# Shaping a minibinder against a DUF3862 domain

The target, a DUF3862 domain-containing protein from *Agathobaculum faecis*: MIIWLLWTSFSPFSSNIKDDGLVTLSEYNSIQNGMTYSEVIDIFGSDGENLSSVTIGDEQYHTEIYSWDGNGSLGANCNITFQGGKVVAKAQIGLE

The starting binder, an 83-residue miniprotein: SYISPPQLILVILFMAVMQKLSNKTAQKIAKDALKKWEEIDAKEGKGVLSVDEVRDILEEAFDENGVPFSPDSFATAVRIVLN

A model of the two together, with the target as the first chain:
Amino acid sequence: MIIWLLWTSFSPFSSNIKDDGLVTLSEYNSIQNGMTYSEVIDIFGSDGENLSSVTIGDEQYHTEIYSWDGNGSLGANCNITFQGGKVVAKAQIGLE
Amino acid sequence: SYISPPQLILVILFMAVMQKLSNKTAQKIAKDALKKWEEIDAKEGKGVLSVDEVRDILEEAFDENGVPFSPDSFATAVRIVLN
Repeated sequence: MIIWLLWTSFSPFSSNIKDDGLVTLSEYNSIQNGMTYSEVIDIFGSDGENLSSVTIGDEQYHTEIYSWDGNGSLGANCNITFQGGKVVAKAQIGLE
Repeated sequence: SYISPPQLILVILFMAVMQKLSNKTAQKIAKDALKKWEEIDAKEGKGVLSVDEVRDILEEAFDENGVPFSPDSFATAVRIVLN
């Protein structure tokens, strides 16, 4: 963990190692509530697939769930839920 | 436990994913459920509803939209939202 973090901090290539679009556990763990979709895809390096969305006249109720394929075990993936344009929930299975 | 209007929408969307509903159907259910929410909140004035009240609202909204209400999906969605 610590050695990996230092390596990525000093290498201009490390933050983009996953340009294959597969989300790593480290990238997933860096997602925090309140982040925007743009901030999330800057970290993941790719757009997600929309799983579901609801748009209601009041923006605070606008809710979307996106999924990404993950690096790790077979079928590894995560999803991120945005409400009002900000992360409110995340879940993952099998990420490494 | 109590559920706010933003949390109600999260429950609906998680149920929509689990039951594989289209975004159009999920949108309509959410709109209908919020209307029912507002009707109850006008009488009670608490700004939140119990899990039982939310279940009743969603049973009606799903039925009105021709979608089977899944108790298992509801329980799972509520657990995720209130966790």

The site lies mostly on the target's strands. Binder helix 1 lies across target Val54, Tyr61, Thr63, Ile65 and Gln83, while helix 2 runs beside target Ser52 through Ile56. Every structure and outcome here is a computed prediction, not a laboratory measurement. Each round alters the incumbent, the best binder so far, and is compared with it.

## Helices 1 and 2 around target Val54

Is A30G likely to strengthen binding? No, it is predicted to weaken it. In helix 2, Ala30 rests its methyl on target Val54, whereas glycine only grazes target Ile56. Binder Ile9 also slips from Val54 to Ile56. The lost methyl and glycine's poor helix propensity may both contribute.

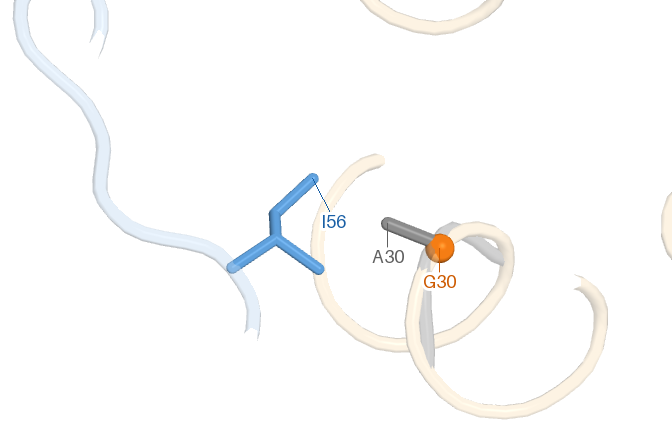
A30G near target Ile56, with the old binder overlaid on the new pose; in close-ups, old side chains are gray, new ones orange and target residues blue. In every panel, a dashed line is a polar contact in that particular model; the text counts only contacts that most of the models share.

Would L13Y hold the target more firmly? No, far less firmly, by prediction. Leu13, in helix 1, fits against target Ser52, Ser53, Val54, Thr63 and Ile65. Tyrosine yields no reliable pose, perhaps because its ring cannot fit among them.

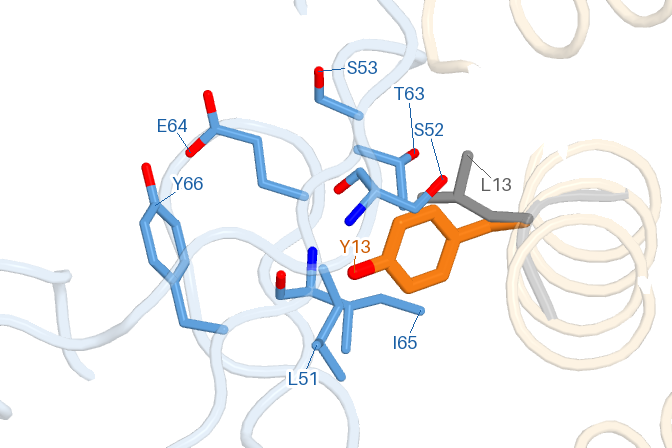
L13Y overlaid on the earlier pose, near target Ser52, Thr63 and Ile65.

Does N23D gain or lose affinity? It is predicted to lose. Asn23, in helix 2, hydrogen-bonds to target Asn50 and Ser53. Aspartate keeps a bond to the Ser53 backbone but trades the others for one to target Ser52. An amide both donates and accepts hydrogen bonds, so it may suit this polar edge better than a carboxylate.

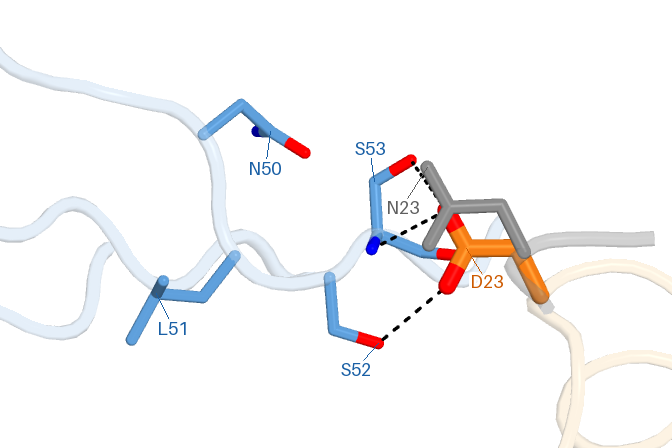
N23D beside target Asn50, Ser52 and Ser53.

Does L13A favor or disfavor binding? It favors predicted binding and becomes the incumbent. Alanine only brushes the target patch that leucine pressed against, but binder Ile9 gains target Ile56, and binder Val17 gains target Leu51. A smaller side chain probably lets helix 1 settle better, although binder Asn23 loses a hydrogen bond and Ala30 leaves target Val54.

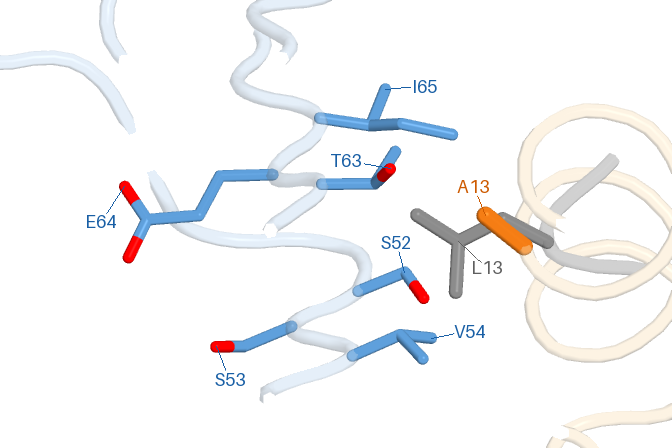
L13A facing target Ser52, Val54, Thr63 and Ile65.

Is A13V+F14A+Q27M a tighter or a looser binder? It is predicted to be far looser, and no dependable pose emerges. The substitutions enlarge position 13, remove Phe14's ring from target Ile65, and replace Gln27, which hydrogen-bonds from helix 2 to the backbone of target Thr55. Their effects cannot be separated.

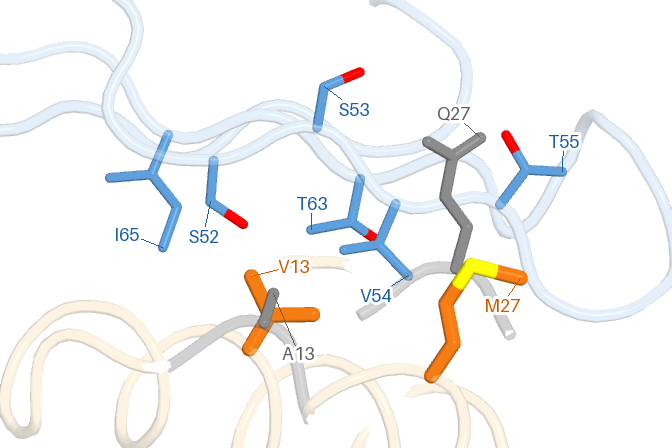
Q27M and A13V near target Val54, Thr55 and Ile65.

Does L10E+A13K+Q27S improve the fit? No, modelled binding worsens sharply, again without a trustworthy pose. Leu10 had packed on target Gln83 and Val88. Two charges on the contact face of helix 1 could be costly, as could shortening Gln27, but none is tested alone.

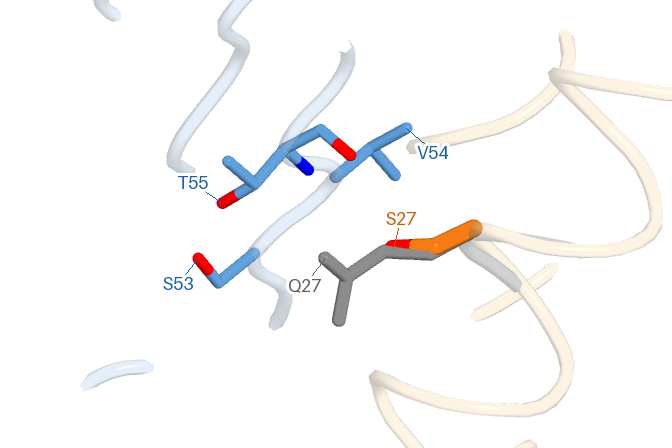
Q27S overlaid on the earlier pose, beside target Ser53, Val54 and Thr55.

Is A26H likely to strengthen binding? No, the prediction is much weaker. Ala26, in helix 2, scarcely reaches target Val54. Histidine packs on it and hydrogen-bonds to target Ser52, but binder Ile9 loses Val54 and binder Asn23 loses its packing on target Ser53. The ring seems to gain contacts at its neighbors' expense.

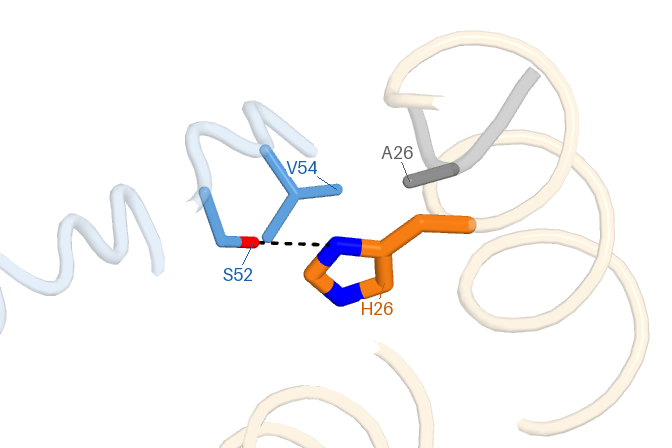
A26H with target Ser52 and Val54.

## Helix 1 near target Tyr61 and Gln83

Would I9M give a firmer hold? No, a less firm one is expected. Ile9 spans target Val54, Ile56 and Tyr61, while methionine keeps only Ile56. A compact, branched side chain appears to fill this hydrophobic patch better than a flexible one.

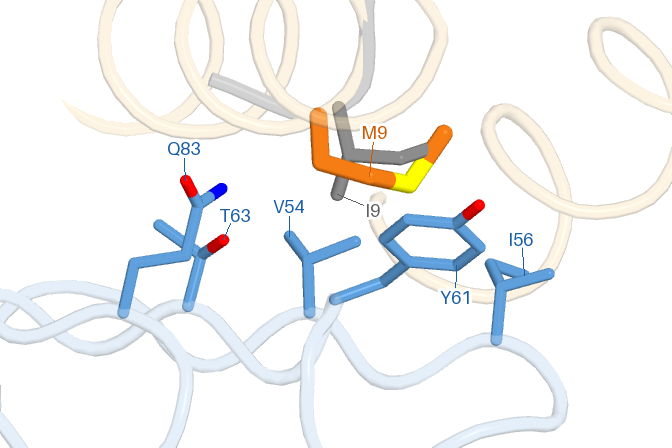
I9M with the old binder overlaid on the new pose, near target Val54, Ile56 and Tyr61.

Does L10P gain or lose affinity? It gains predicted affinity and is carried forward. Proline keeps leucine's contact with target Gln83 and exchanges target Val88 for Thr63. Binder Pro5 leaves target Tyr61, but binder Phe14 reaches target Asn79, and binder Ile80 meets target Ala91. Proline usually disrupts helices, yet here it may reseat the binder usefully.

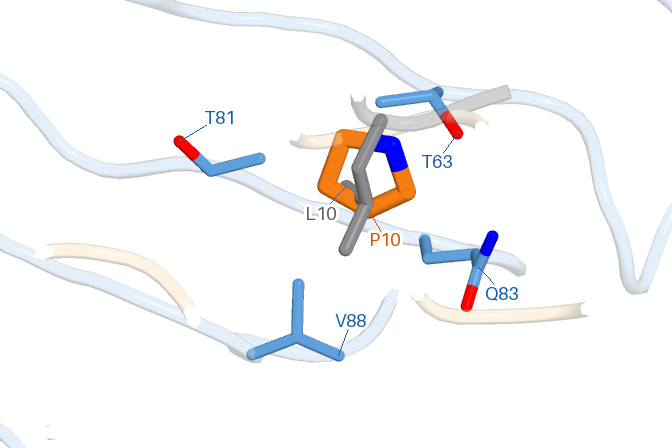
L10P among target Thr63, Thr81, Gln83 and Val88.

## Helices 2 and 4 on the target's strands

Does A26Y favor or disfavor binding? It strongly disfavors it in the model. Tyrosine leans on target Val54, which alanine hardly touched. As with histidine, binder Ile9 loses Val54 and Asn23 loses packing on target Ser53; binder Gln27 also stops packing on target Thr55. Again the ring seems to crowd its neighbors.

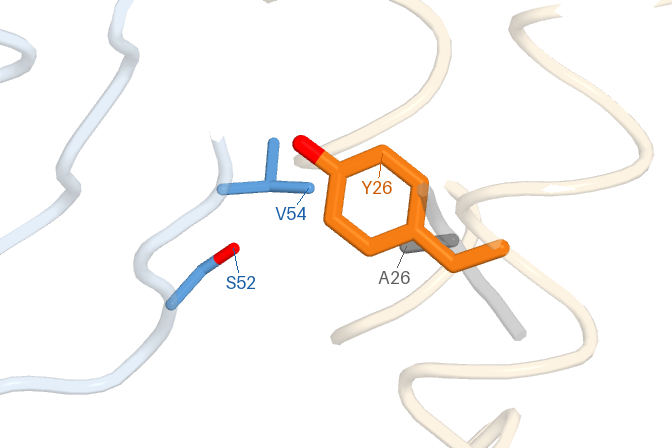
A26Y with target Ser52 and Val54.

Is I80E a tighter or a looser binder? Much looser, as computed. Ile80, in helix 4, packs on target Ala91, whereas glutamate merely skims target Lys90. The nearby opposite charge apparently cannot repay the lost hydrophobic contact.

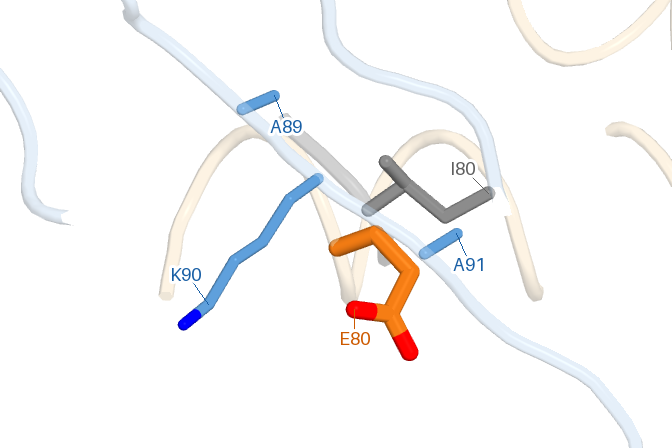
I80E near target Ala89, Lys90 and Ala91.

## The surroundings of target Ile65 and Ile56

Does P5A+F14L+K20R improve the fit? Yes, predicted binding improves, and all three join the incumbent. In helix 1, Ala5 brushes target Tyr61, where proline had no stable contact, and Leu14 keeps target Ile65 but gives up Asn79. Loop position 20 makes no lasting contact as lysine or arginine. The contacts do not explain the gain, and no single substitution can be credited.

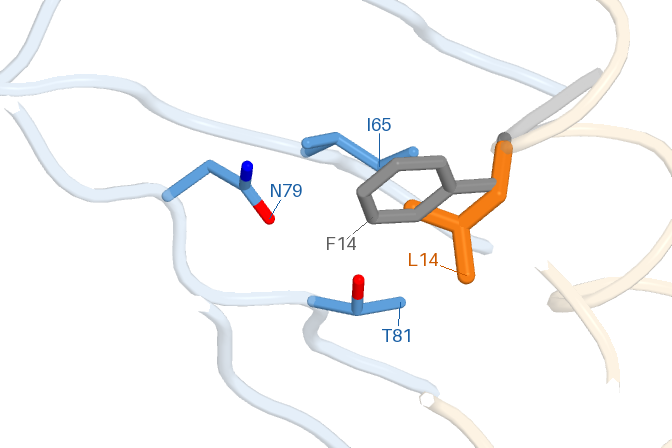
F14L with target Ile65, Asn79 and Thr81.

Is V17L likely to strengthen binding? No, it is predicted to be about neutral, so Val17 stays. Leucine keeps this helix 1 position on target Leu51 and adds target Ile65, which binder Ala13 then loses. One contact seems simply to replace another.

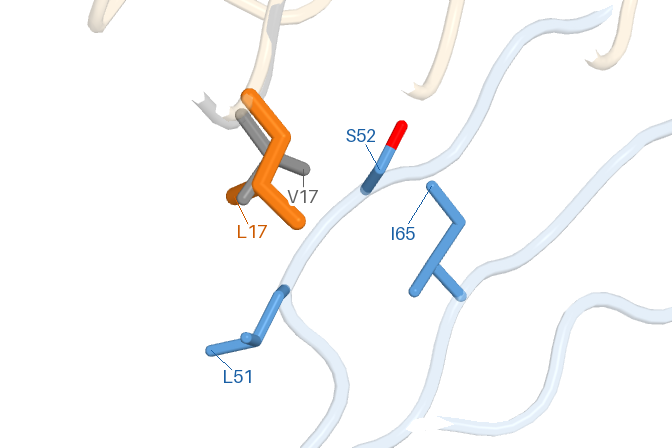
V17L with target Leu51, Ser52 and Ile65.

Would A30K hold the target more firmly? No, the modelled hold is far weaker. Lysine packs on target Ile56, as Ala30 does by now, but the pose shifts. Binder Pro6 loses target Tyr61 and its backbone hydrogen bond to target Gln83, and binder Ile9 leaves target Val54. New helix 1 contacts with Ile56 and Tyr61 do not compensate, suggesting little room for a long, charged side chain.

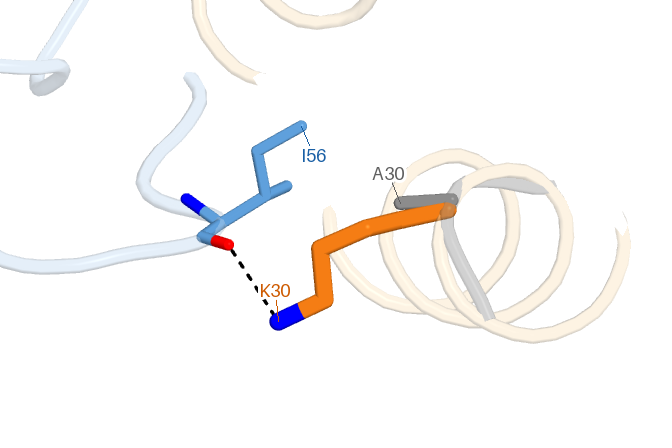
A30K beside target Ile56, with the old binder overlaid on the new pose.

Does A26I gain or lose affinity? It loses predicted affinity, though less severely than the aromatic substitutions here. Isoleucine turns alanine's faint touch on target Val54 into packing, but binder Asn23 stops packing on target Ser52 and Ser53. Even aliphatic bulk seems to disturb this edge.

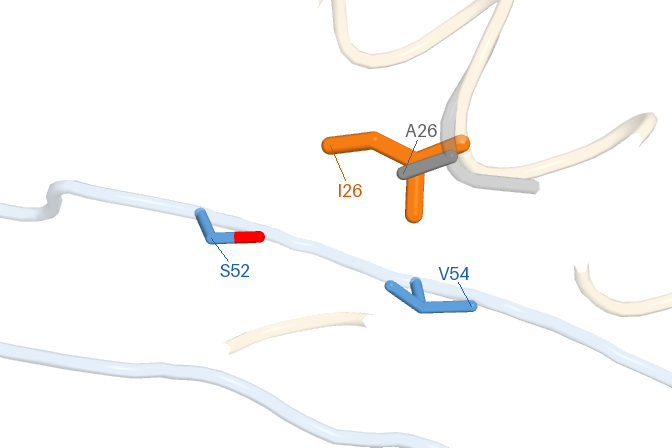
A26I with target Ser52 and Val54.

Does P10T+A13L+K31E favor or disfavor binding? It disfavors predicted binding. Thr10 packs on target Thr81 and hydrogen-bonds to Gln83, which proline only packed against. Leu13 spreads from target Ile65 onto Ser52 through Val54, Thr63 and Glu64. In helix 2, Glu31 packs on target Ile56, which lysine only grazed. Yet binder Ile9 loses target Val54. Crowding at position 13 would agree with the L13A result, but this round cannot isolate it.

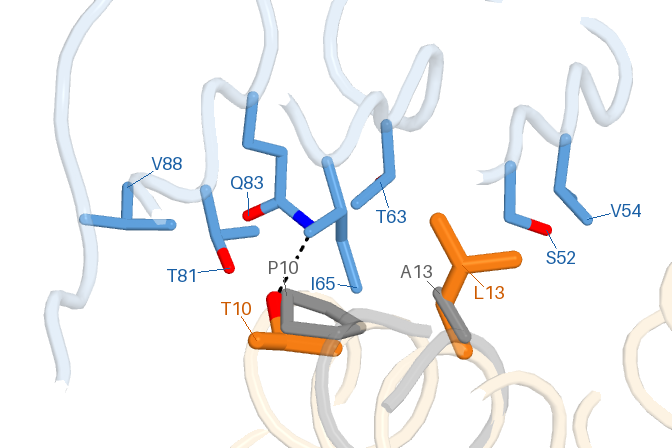
A13L and P10T near target Val54, Thr63, Ile65, Thr81 and Gln83.

## The interface as a whole

The best design carries P5A+L10P+L13A+F14L+K20R. It is predicted to bind far better than the start, and its interface is modelled with confidence.

Its sequence: SYISAPQLIPVIALMAVMQRLSNKTAQKIAKDALKKWEEIDAKEGKGVLSVDEVRDILEEAFDENGVPFSPDSFATAVRIVLN

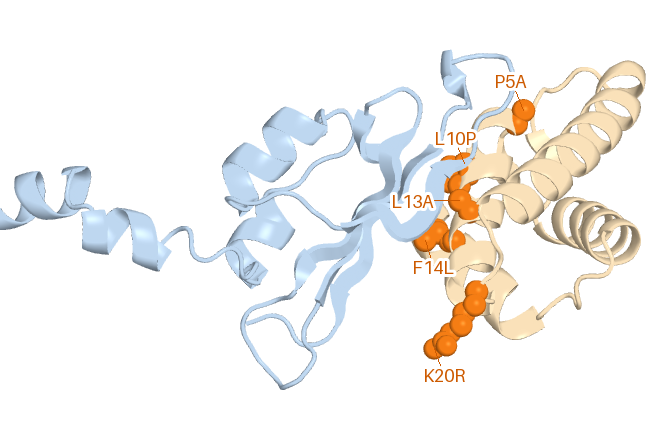
The final complex, with the target pale blue, the binder pale orange and side chains that differ from the start as orange spheres.

What does this target want from a binder? The predictions favor a close, largely nonpolar fit along helix 1: Pro6 on target Tyr61 with a backbone bond to Gln83, branched Ile9 on target Val54 and Tyr61, and compact Pro10 on Gln83. Small Ala13 and hydrophobic Leu14 cover target Ile65, and either valine or leucine at binder position 17 serves against target Leu51.

In helix 2, the favored design keeps the amides Asn23 and Gln27, which hydrogen-bond to the backbone of target Ser53 and Thr55, with alanine at positions 26 and 30. Helix 4 adds hydrophobic Ile80 against target Ala91.

The predictions discourage bulk at binder positions 13 and 26, glycine or lysine at 30, methionine at 9, and acidic residues at 23 and 80. Extra contacts do not guarantee a gain: every variant in which position 9 is seen to leave target Val54 is predicted to bind less well.